# Designing a minibinder against the bacterial acetyltransferase YpeA

Target sequence: MTTDFQPIQDDDVAQVVKLWHSCDLTRPWNPPGEDIAQLRAHPTAEILVARNANACVASVAVGYDGHRGWAYYVATDPAFRNRGLGRAAMRAAEGWLTVRGVAKIQLMVRESNAAVIGFYGGLGYKDSGVRVLQKWLSPERARLCAEGTNGH

Starting binder: SLAAINRIATIFFLLLKELRRLASATGDPELSREGQRFYNRFYSRVIELFESLGGDLEELRRAIEETFREFEEEKERLIAKIRRKR

Predicted starting complex, target first:
């Protein structure tokens, strides 16, 4: 009935990093331990985690930037597919925002990922019709991204 | 109003997150775990109240206010432990 998602605890961190890695959500220019520490410290962000016994089986990072809600790092353990964990993760993120009075949640999906687009469509998410443009403000991270150095 | 309830919940979560941070900053692993459990307990309760009572703003307001009162009573014990470790 109720969601099992709760804010990440210290004992979850290593397992969440492993979960993100297994979902191909980690990159060398975004160290996951650093991102977790930053999200946990930020006043209007949180990482929500679902557990099964001793394992973290799903996560979502949710935040409010003063205007809109955003979700990142939506991950479900491949071994637990077809159990509604992705839907439950998004319900938890939406709840985190709704209690704060946030009117809209947004997220980004690569255009080439039709399966993930279909998943969010089934949850009522719609294409906003805008382009997301980016610029690196950190030369070091820009260099790491340009090099594509993971697995060298 | 719903806007007023949302503002109360927002402030409540900011206070909960600050207490978790302070407990962690002591460097005491047991106190850090206690701060995290304290945060998660009240987090879960507030989420459930919105889910179960969101259609009745008067009842939701009363439940949120009662939850905040319980938080106020319990936070003093956690704060005292944090002060002992500073």
């Amino acid at each position: 009935m109720t969601t099992d998602f709760q804010p990440i605890q210290d004992d979850d961190v290593a397992q969440v990093v492993k979960l993100w890695h297994s979902c191909d959500l980690t990159r060398p220019w975004n160290p996951p331990g650093e991102d977790i520490a930053q999200l946990r410290a930020h006043p209007t962000a949180e990482i929500l985690v679902a557990r099964n016994a001793n394992a973290c089986v799903a996560s979502v990072a949710v935040g409010y930037d003063g205007h809109r809600g955003w979700a990142y790092y939506v991950a479900t353990d491949p071994a637990f597919r077809n159990r509604g964990l992705g839907r439950a993760a998004m319900r938890a993120a939406e709840g985190w925002l709704t209690v704060r009075g946030v009117a809209k949640i947004q997220l980004m999906v690569r255009e080439s990922n039709a399966a993930v687009i279909g998943f969010y469509g089934g949850l009522g998410y719609k294409d906003s019709g805008v382009r997301v443009l980016q610029k690196w403000l950190s030369p070091e991270r820009a260099r790491l991204c340009a090099e594509g150095t993971n697995g060298h | 109003s719903l806007a007023a309830i949302n503002r109360i919940a927002t402030i409540f979560f900011l206070l909960l997150k600050e207490l978790r941070r302070l407990a962690s900053a002591t460097g005491d692993p047991e106190l850090s775990r206690e701060g995290q459990r304290f945060y998660n307990r009240f987090y879960s309760r507030v989420i459930e109240l919105f889910e179960s009572l969101g259609g009745d703003l008067e009842e939701l307001r009363r439940a949120i206010e009662e939850t905040f009162r319980e938080f106020e009573e319990e936070k003093e014990r956690l704060i005292a432990k944090i002060r002992r470790k500073r």

All structures and binding effects described here are predicted by computation, not measured in a laboratory.

## Trial 1: Thr10Arg and Phe13Asp

What happens when the starting binder, our initial reference, gains two charges in helix 1?

Result: The substitutions are predicted to destabilize the complex greatly, leaving no reliable pose. Binder Thr10 only grazes target Arg100, but Phe13 rests against target Val99 and Arg100. Aspartate probably suits that greasy contact poorly, although Arg10 may share the blame.

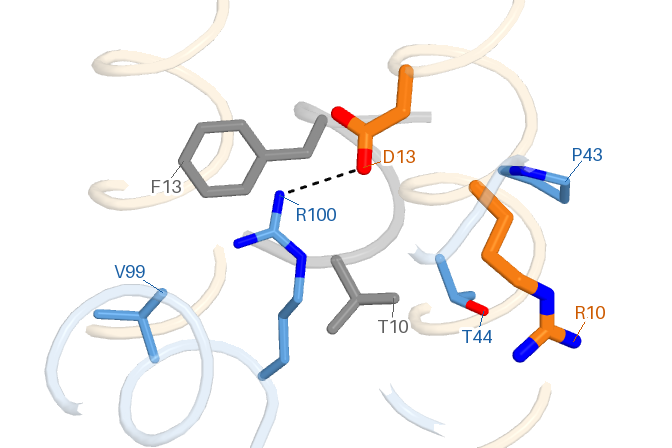
Phe13Asp and Thr10Arg near target Val99 and Arg100, with old side chains in gray, new ones in orange and target residues in blue. In every panel, a dashed line is a polar contact in that particular model; the text counts only contacts that most of the models share.

## Trial 2: Asn6Gln, Leu19Val and Asn40Ser

How do two conservative substitutions in helix 1 fare alongside a smaller side chain in helix 2?

Result: The predicted effect is positive, and this variant becomes the reference. Binder Gln6 keeps a hydrogen bond to the backbone of target Thr98 and now packs on Val99 instead of bonding to it. Binder Ser40 trades contacts with target Gln6 and Pro7 for a hydrogen bond to Gln9, while position 19 still makes no lasting contact. No single substitution can be credited.

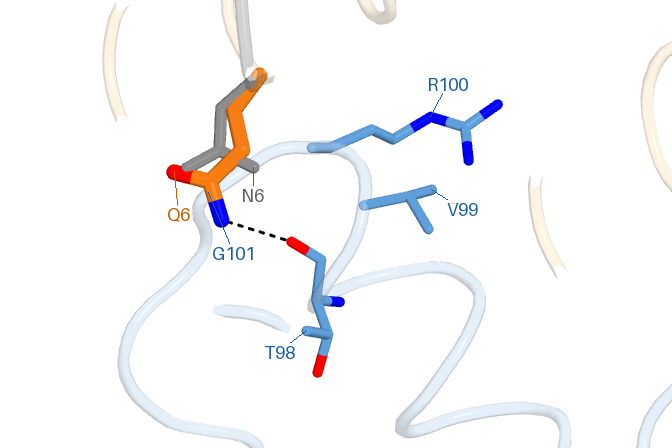
Asn6Gln beside target Thr98, Val99, Arg100 and Gly101.

## Trial 3: Phe13Gln, Arg37His and Ser40Val

What if binder position 13 turns polar, position 40 turns nonpolar and position 37 takes histidine?

Result: Binding is predicted to weaken sharply. Binder Gln13 hydrogen-bonds to target Arg100 but gives up the ring's packing, Val40 swaps the bond to target Gln9 for packing, and His37 makes no steady contact. The salt bridge from binder Arg20 to target Glu46 also disappears, as do the contacts of binder Ser44 and Ile47, suggesting a wider disturbance.

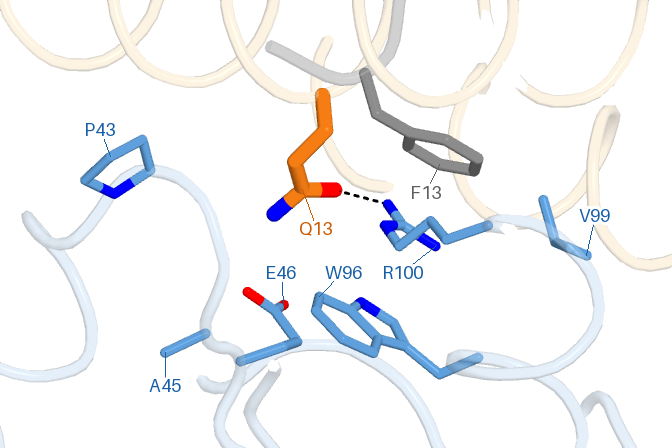
Phe13Gln with target Pro43, Glu46, Trp96, Val99 and Arg100.

## Trial 4: Gln36Arg and Ser44Asn

Can two polar positions in helix 2 take larger side chains?

Result: This pair is expected to hurt badly, and no dependable pose emerges. In the reference, binder Gln36 hydrogen-bonds to target Asp10 and Arg40, and Ser44 to target Gln6. An amide can both donate and accept hydrogen bonds; arginine only donates, and might repel target Arg40.

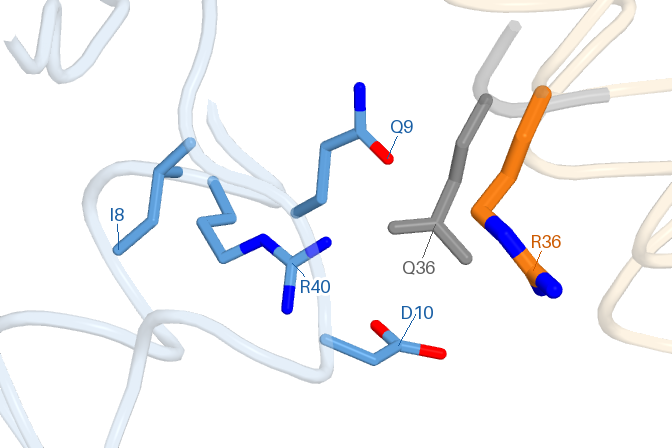
Gln36Arg near target Gln9, Asp10 and Arg40.

## Trial 5: Gln36His and Phe50Asp

What follows from putting histidine and aspartate into helix 2?

Result: The predicted effect is strongly negative, with the binder's placement uncertain. Histidine may not reproduce the bonding geometry of binder Gln36, and aspartate puts a charge where Phe50 covers target Val99. Either could be responsible.

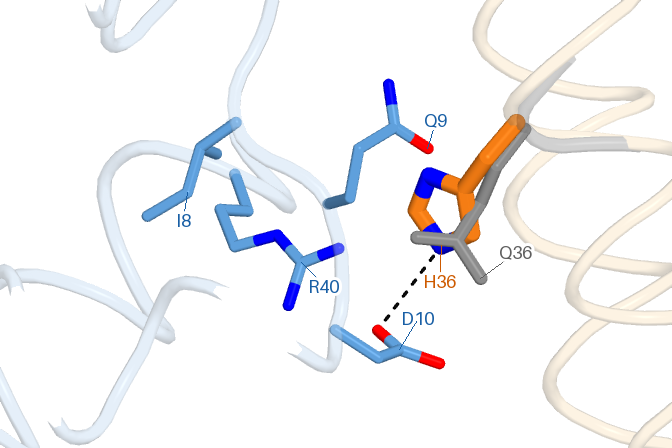
Gln36His near target Gln9, Asp10 and Arg40.

## Trial 6: Phe13Leu and Arg21Asn

How does helix 1 respond to losing a ring and a positive charge?

Result: The pair is predicted to stabilize the complex and is carried into the new reference. Binder Leu13 packs on target Arg100, though no longer on Val99, and Asn21 brushes target Arg40 and Ala41. Binder Lys17 shifts its packing from target Pro43 to Arg40, while Arg20 loses its salt bridge. Unlike aspartate or glutamine, leucine keeps position 13 nonpolar, and removing Arg21 may ease repulsion from target Arg40, but neither effect is isolated.

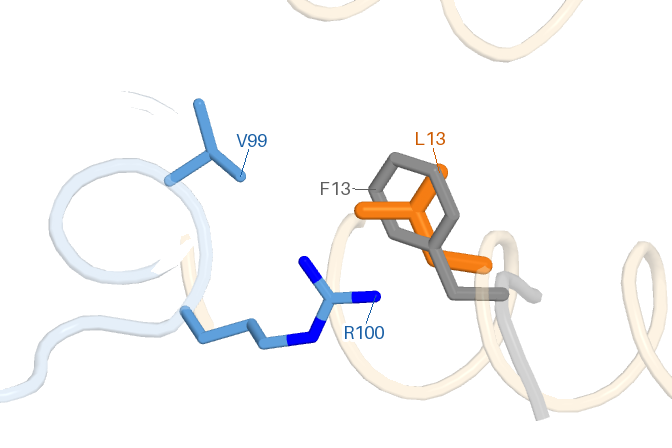
Phe13Leu beside target Val99 and Arg100.

## Trial 7: Leu14Met, Ile47His and Phe50Ile

What comes of reshaping three hydrophobic contacts together?

Result: These substitutions are predicted to weaken binding. Binder Met14 reaches target Thr44 as well as Pro43, while His47 and Ile50 still meet target Val99, and His47 adds a hydrogen bond to Arg100. However, binder Gln36 loses a bond to target Asp10, and Tyr43 leaves target Leu48. Such losses may outweigh the local gains.

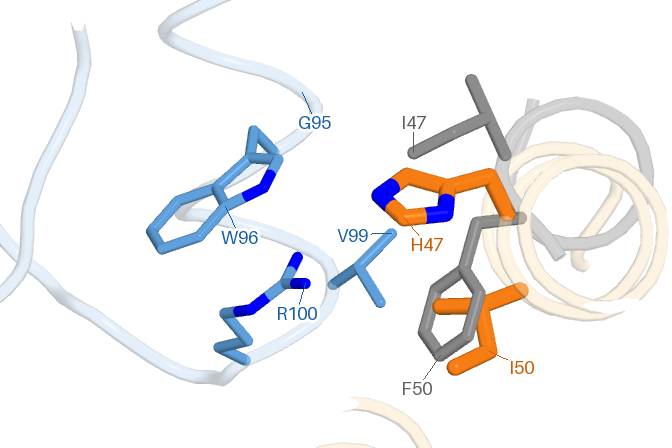
Ile47His and Phe50Ile near target Trp96, Val99 and Arg100.

## Trial 8: Phe12Glu, Ser24Arg and Leu78Ile

What happens on changing three binder residues that have no steady target contact?

Result: The predicted effect is negative. Binder Arg24 forms a salt bridge with target Asp10 but also presses against the like-charged Arg40. Glu12 and Ile78 stay off the interface, where they could affect the binder's own fold. Binder Arg20 regains its bridge to target Glu46, so extra salt bridges do not guarantee a predicted gain.

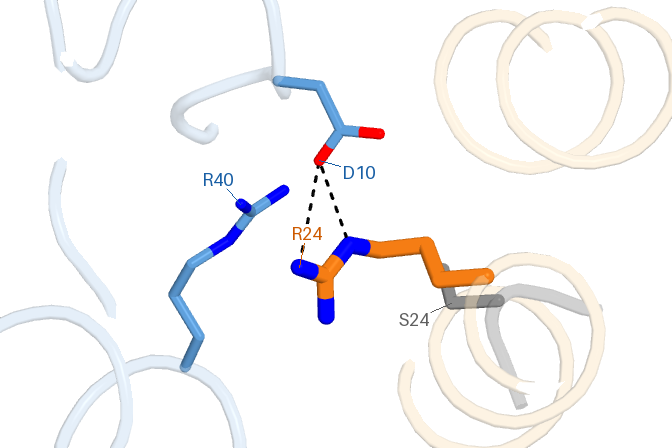
Ser24Arg beside target Asp10 and Arg40.

## Trial 9: Lys17Arg, Arg20Phe and Phe50Met

Can the binder exchange two basic residues in helix 1 and a ring in helix 2?

Result: The complex is predicted to be greatly destabilized, with no trustworthy arrangement. Binder Lys17 normally bonds to the backbone of target Leu39, Arg40, His42 and Ala45, a site that may fit its compact ammonium group better than arginine's broad tip. Phe20 cannot supply Arg20's bond to the target backbone, and Met50 alters the cover over target Val99.

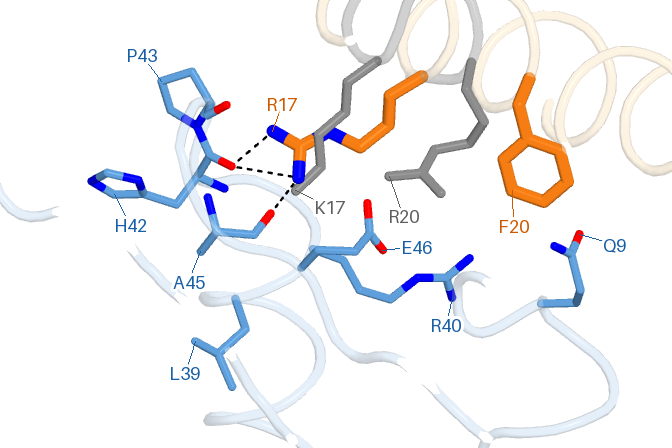
Lys17Arg and Arg20Phe near target Leu39, Arg40, His42, Ala45 and Glu46.

## Trial 10: Arg37Glu and Glu70Lys

Do charge reversals in helices 2 and 3 matter?

Result: They are expected to hurt considerably. Neither binder position touches the target steadily before or after, so the contacts do not explain this outcome.

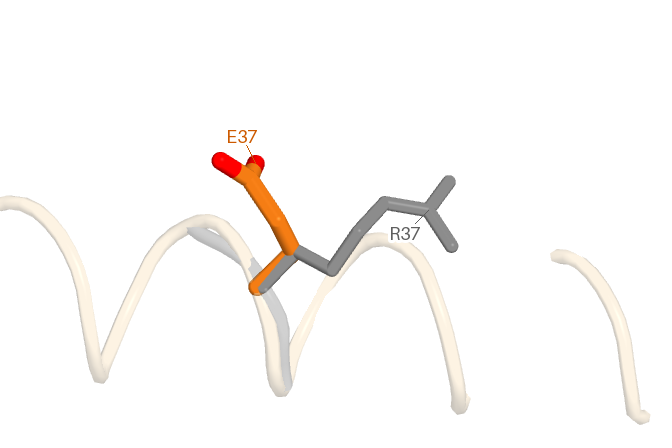
Arg37Glu, with no target residue near enough to be drawn.

## Trial 11: Lys17Pro, Gln36His and Tyr39Trp

What if three hydrogen-bonding binder residues take different ring-shaped side chains?

Result: Predicted binding weakens markedly, and the pose is unresolved. Proline removes Lys17's bonds to the target backbone and may kink helix 1. Binder Gln36 loses its amide, and tryptophan lacks the hydroxyl with which Tyr39 bonds to target Glu46.

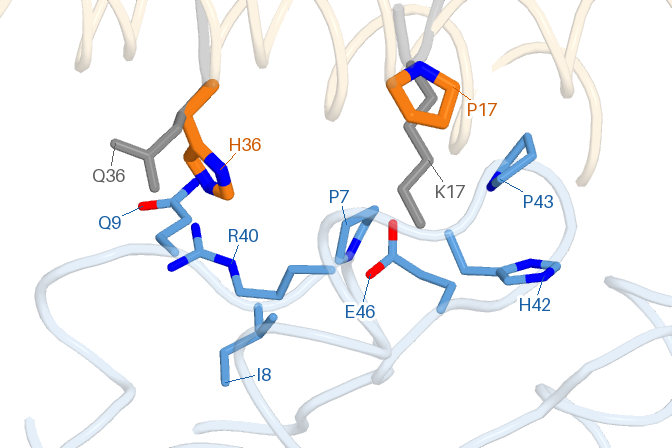
Gln36His and Lys17Pro, with the variant laid onto the reference pose, near target Gln9, Arg40, His42 and Glu46.

## Trial 12: Gln36Phe and Glu51Asp

How does helix 2 fare with an aromatic residue at 36 and a shorter acid at 51?

Result: A large negative effect is predicted. Binder Phe36 packs on target Pro7 and Gln9 but cannot hydrogen-bond to Asp10 or Arg40. Asp51 loses the bond that Glu51 makes to target Thr2. New contacts from binder Ser40 and Val46 apparently fail to compensate.

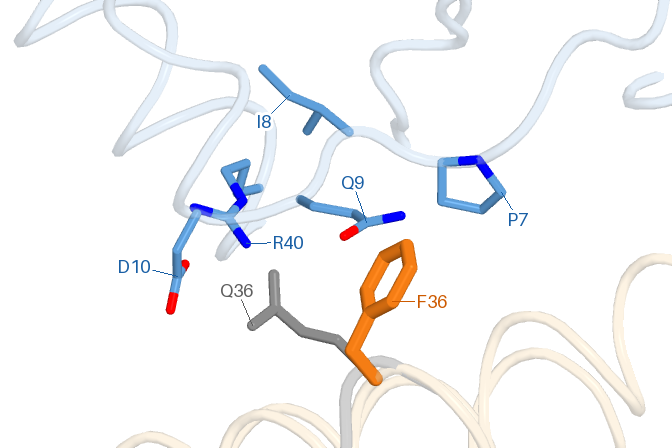
Gln36Phe among target Pro7, Gln9, Asp10 and Arg40.

## Trial 13: Arg7Lys and Gln36Asn

What happens when both substitutions preserve the chemistry but shorten the side chain?

Result: The pair is predicted to destabilize the complex. Binder position 7 has no steady contact either way. Asn36 still touches target Gln9 but loses the bonds to Asp10 and Arg40, suggesting that the amide needs glutamine's extra reach.

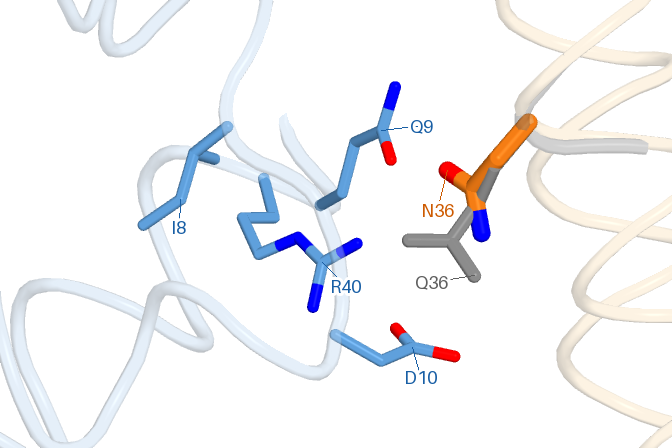
Gln36Asn near target Gln9, Asp10 and Arg40.

## Trial 14: Gln36Tyr and Tyr43Val

Can helix 2 gain a tyrosine at one position and give one up at another?

Result: The exchange is expected to hurt severely, yielding no credible pose. Binder Tyr43 lies against target Pro7, Leu48 and Trp96, a hydrophobic patch that valine is probably too small to fill. Tyr36 also displaces the well-connected glutamine.

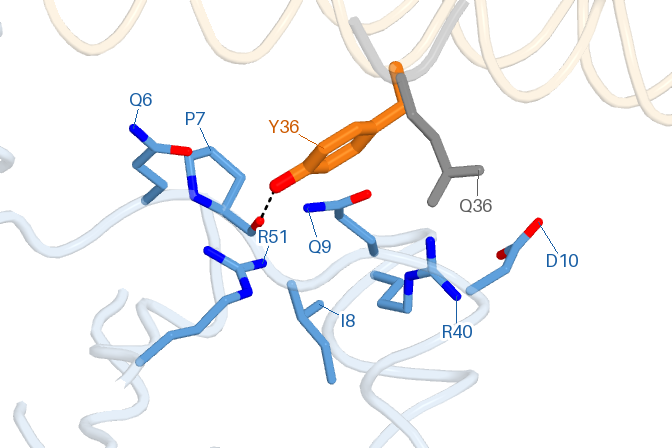
Gln36Tyr near target Pro7, Gln9, Asp10 and Arg40.

## Trial 15: Tyr39Leu and Phe50Pro

What is the effect of replacing two aromatic residues in helix 2 with aliphatic ones?

Result: Much weaker binding is predicted, without a settled pose. Binder Tyr39 packs on target Pro7 and Glu46 and hydrogen-bonds to the latter, a bond leucine cannot make. Pro50 removes a ring from target Val99 and may distort the helix.

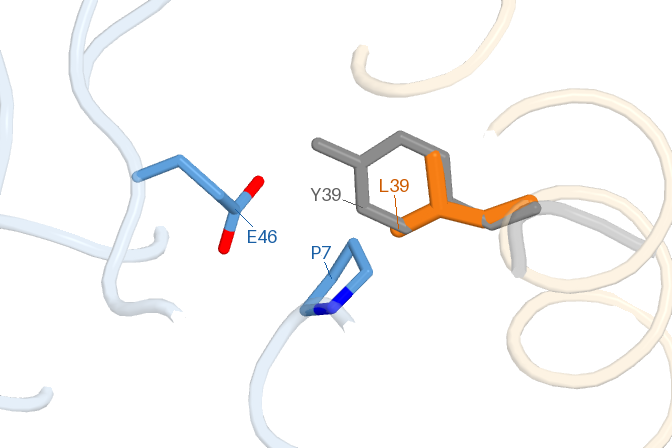
Tyr39Leu beside target Pro7 and Glu46.

## Trial 16: Tyr39Glu and Glu51Ile

What if helix 2 gains an acid at position 39 and loses one at 51?

Result: These changes are predicted to destabilize the complex substantially. Binder Glu39 still touches target Pro7, but likely repels Glu46, to which tyrosine donates a hydrogen bond. Ile51 forfeits the bond to target Thr2.

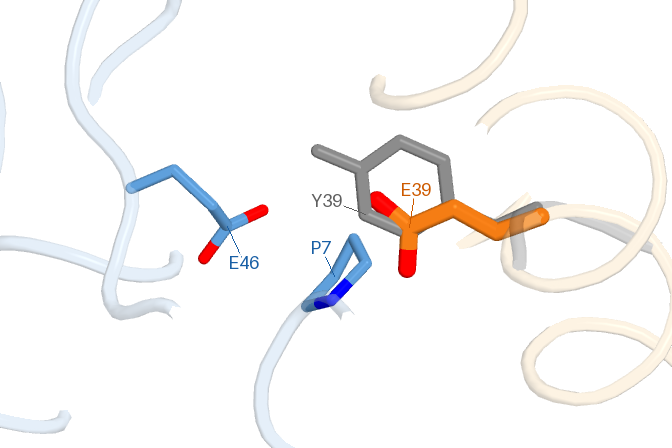
Tyr39Glu beside target Pro7 and Glu46.

## Trial 17: Ala9Val, Phe50Trp and Glu51Lys

How do two bulkier hydrophobic residues combine with a charge reversal?

Result: The combination is expected to hurt. Binder Val9 packs on target Val99, which alanine only skims, and Trp50 maintains contact with that same residue. Lys51 loses the bond to target Thr2, a plausible cost, though crowding around target Val99 is also possible.

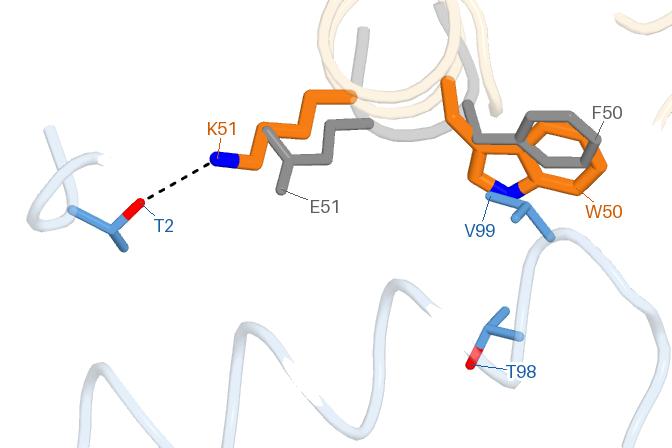
Phe50Trp and Glu51Lys near target Thr2, Thr98 and Val99.

## Trial 18: Arg20Tyr, Asn21Val and Glu51Lys

What if that charge reversal instead accompanies two less polar residues in helix 1?

Result: The predicted effect is heavily negative. Binder Tyr20 hydrogen-bonds to target Arg40, but Arg20's bond to that residue's backbone is gone, as is binder Gln36's bond to Arg40. Val21 stays peripheral, and Lys51 merely grazes target Thr2. Relieving a like-charge pairing seems not to offset the lost bonds.

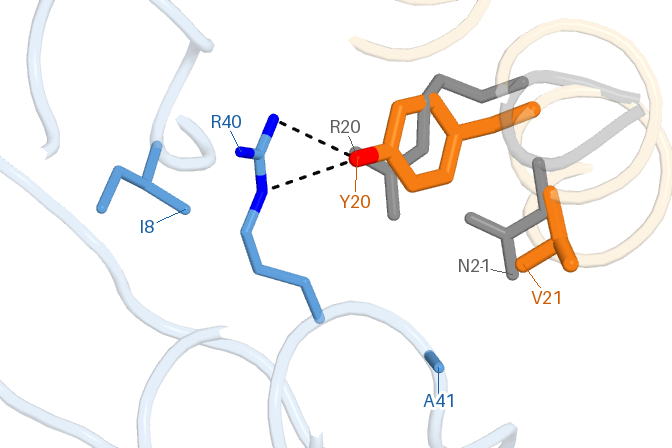
Arg20Tyr and Asn21Val beside target Arg40 and Ala41.

## Trial 19: Arg20Trp and Ile47Leu

Can the binder take a large ring at 20 and an isomeric side chain at 47?

Result: Binding is predicted to weaken greatly, and no reliable pose is found. Leu47 changes the shape presented to target Val99. Since phenylalanine and tyrosine at binder position 20 also accompany large losses, removing Arg20 is the likelier cause, though it is never tested alone.

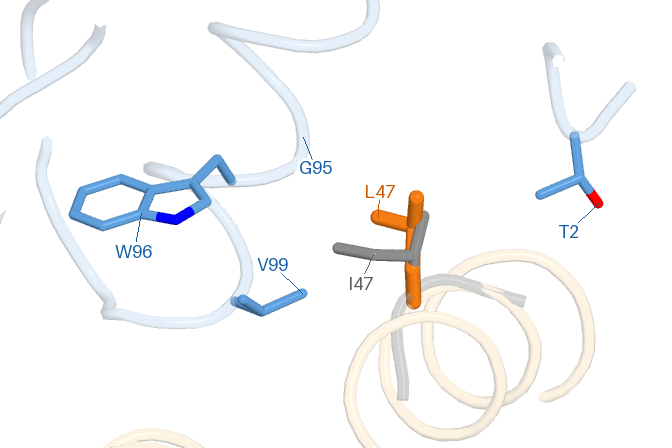
Ile47Leu near target Gly95, Trp96 and Val99.

## The resulting design

The best design comes from trial 6 and carries Asn6Gln, Phe13Leu, Leu19Val, Arg21Asn and Asn40Ser. It is predicted to bind far more strongly than the starting binder, with a confidently modelled interface.

Final binder: SLAAIQRIATIFLLLLKEVRNLASATGDPELSREGQRFYSRFYSRVIELFESLGGDLEELRRAIEETFREFEEEKERLIAKIRRKR

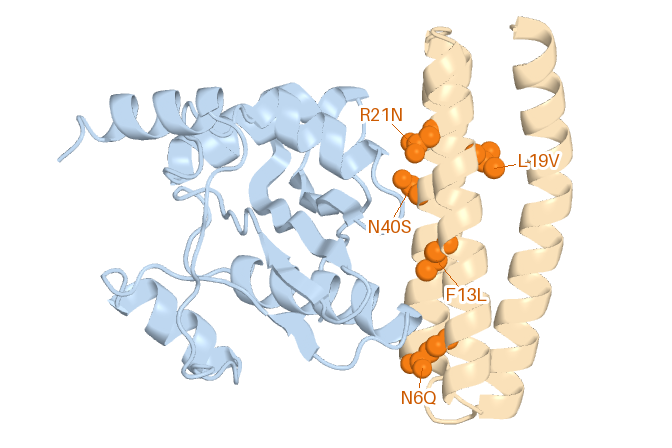
The final complex, with the target in pale blue, the binder in pale orange and side chains that differ from the start as orange spheres.

## What YpeA wants from a binder

The predictions favor precisely placed polar groups around target Asp10, Arg40 and Glu46. Binder position 36 does best with glutamine, which bridges target Asp10 and Arg40; every variant replacing it fares worse. Lys17 and Arg20 donate hydrogen bonds to the target backbone, and Tyr39 offers both a ring for target Pro7 and a hydroxyl for Glu46. Smaller anchors link binder Gln6, Ser32, Ser44 and Glu51 to target Thr98, Asp10, Gln6 and Thr2, respectively.

Elsewhere, the predictions favor hydrophobic cover: binder Tyr43 over target Pro7, Leu48 and Trp96, Ile47 and Phe50 on target Val99, Leu13 along target Arg100, and Leu14 on target Pro43.

They disfavor polar residues at binder position 13, aromatics at 20, an acid at 39, prolines within the contacting helices, and new contacts gained at the expense of established hydrogen bonds. Because every trial combines substitutions, these preferences for individual positions remain inferences.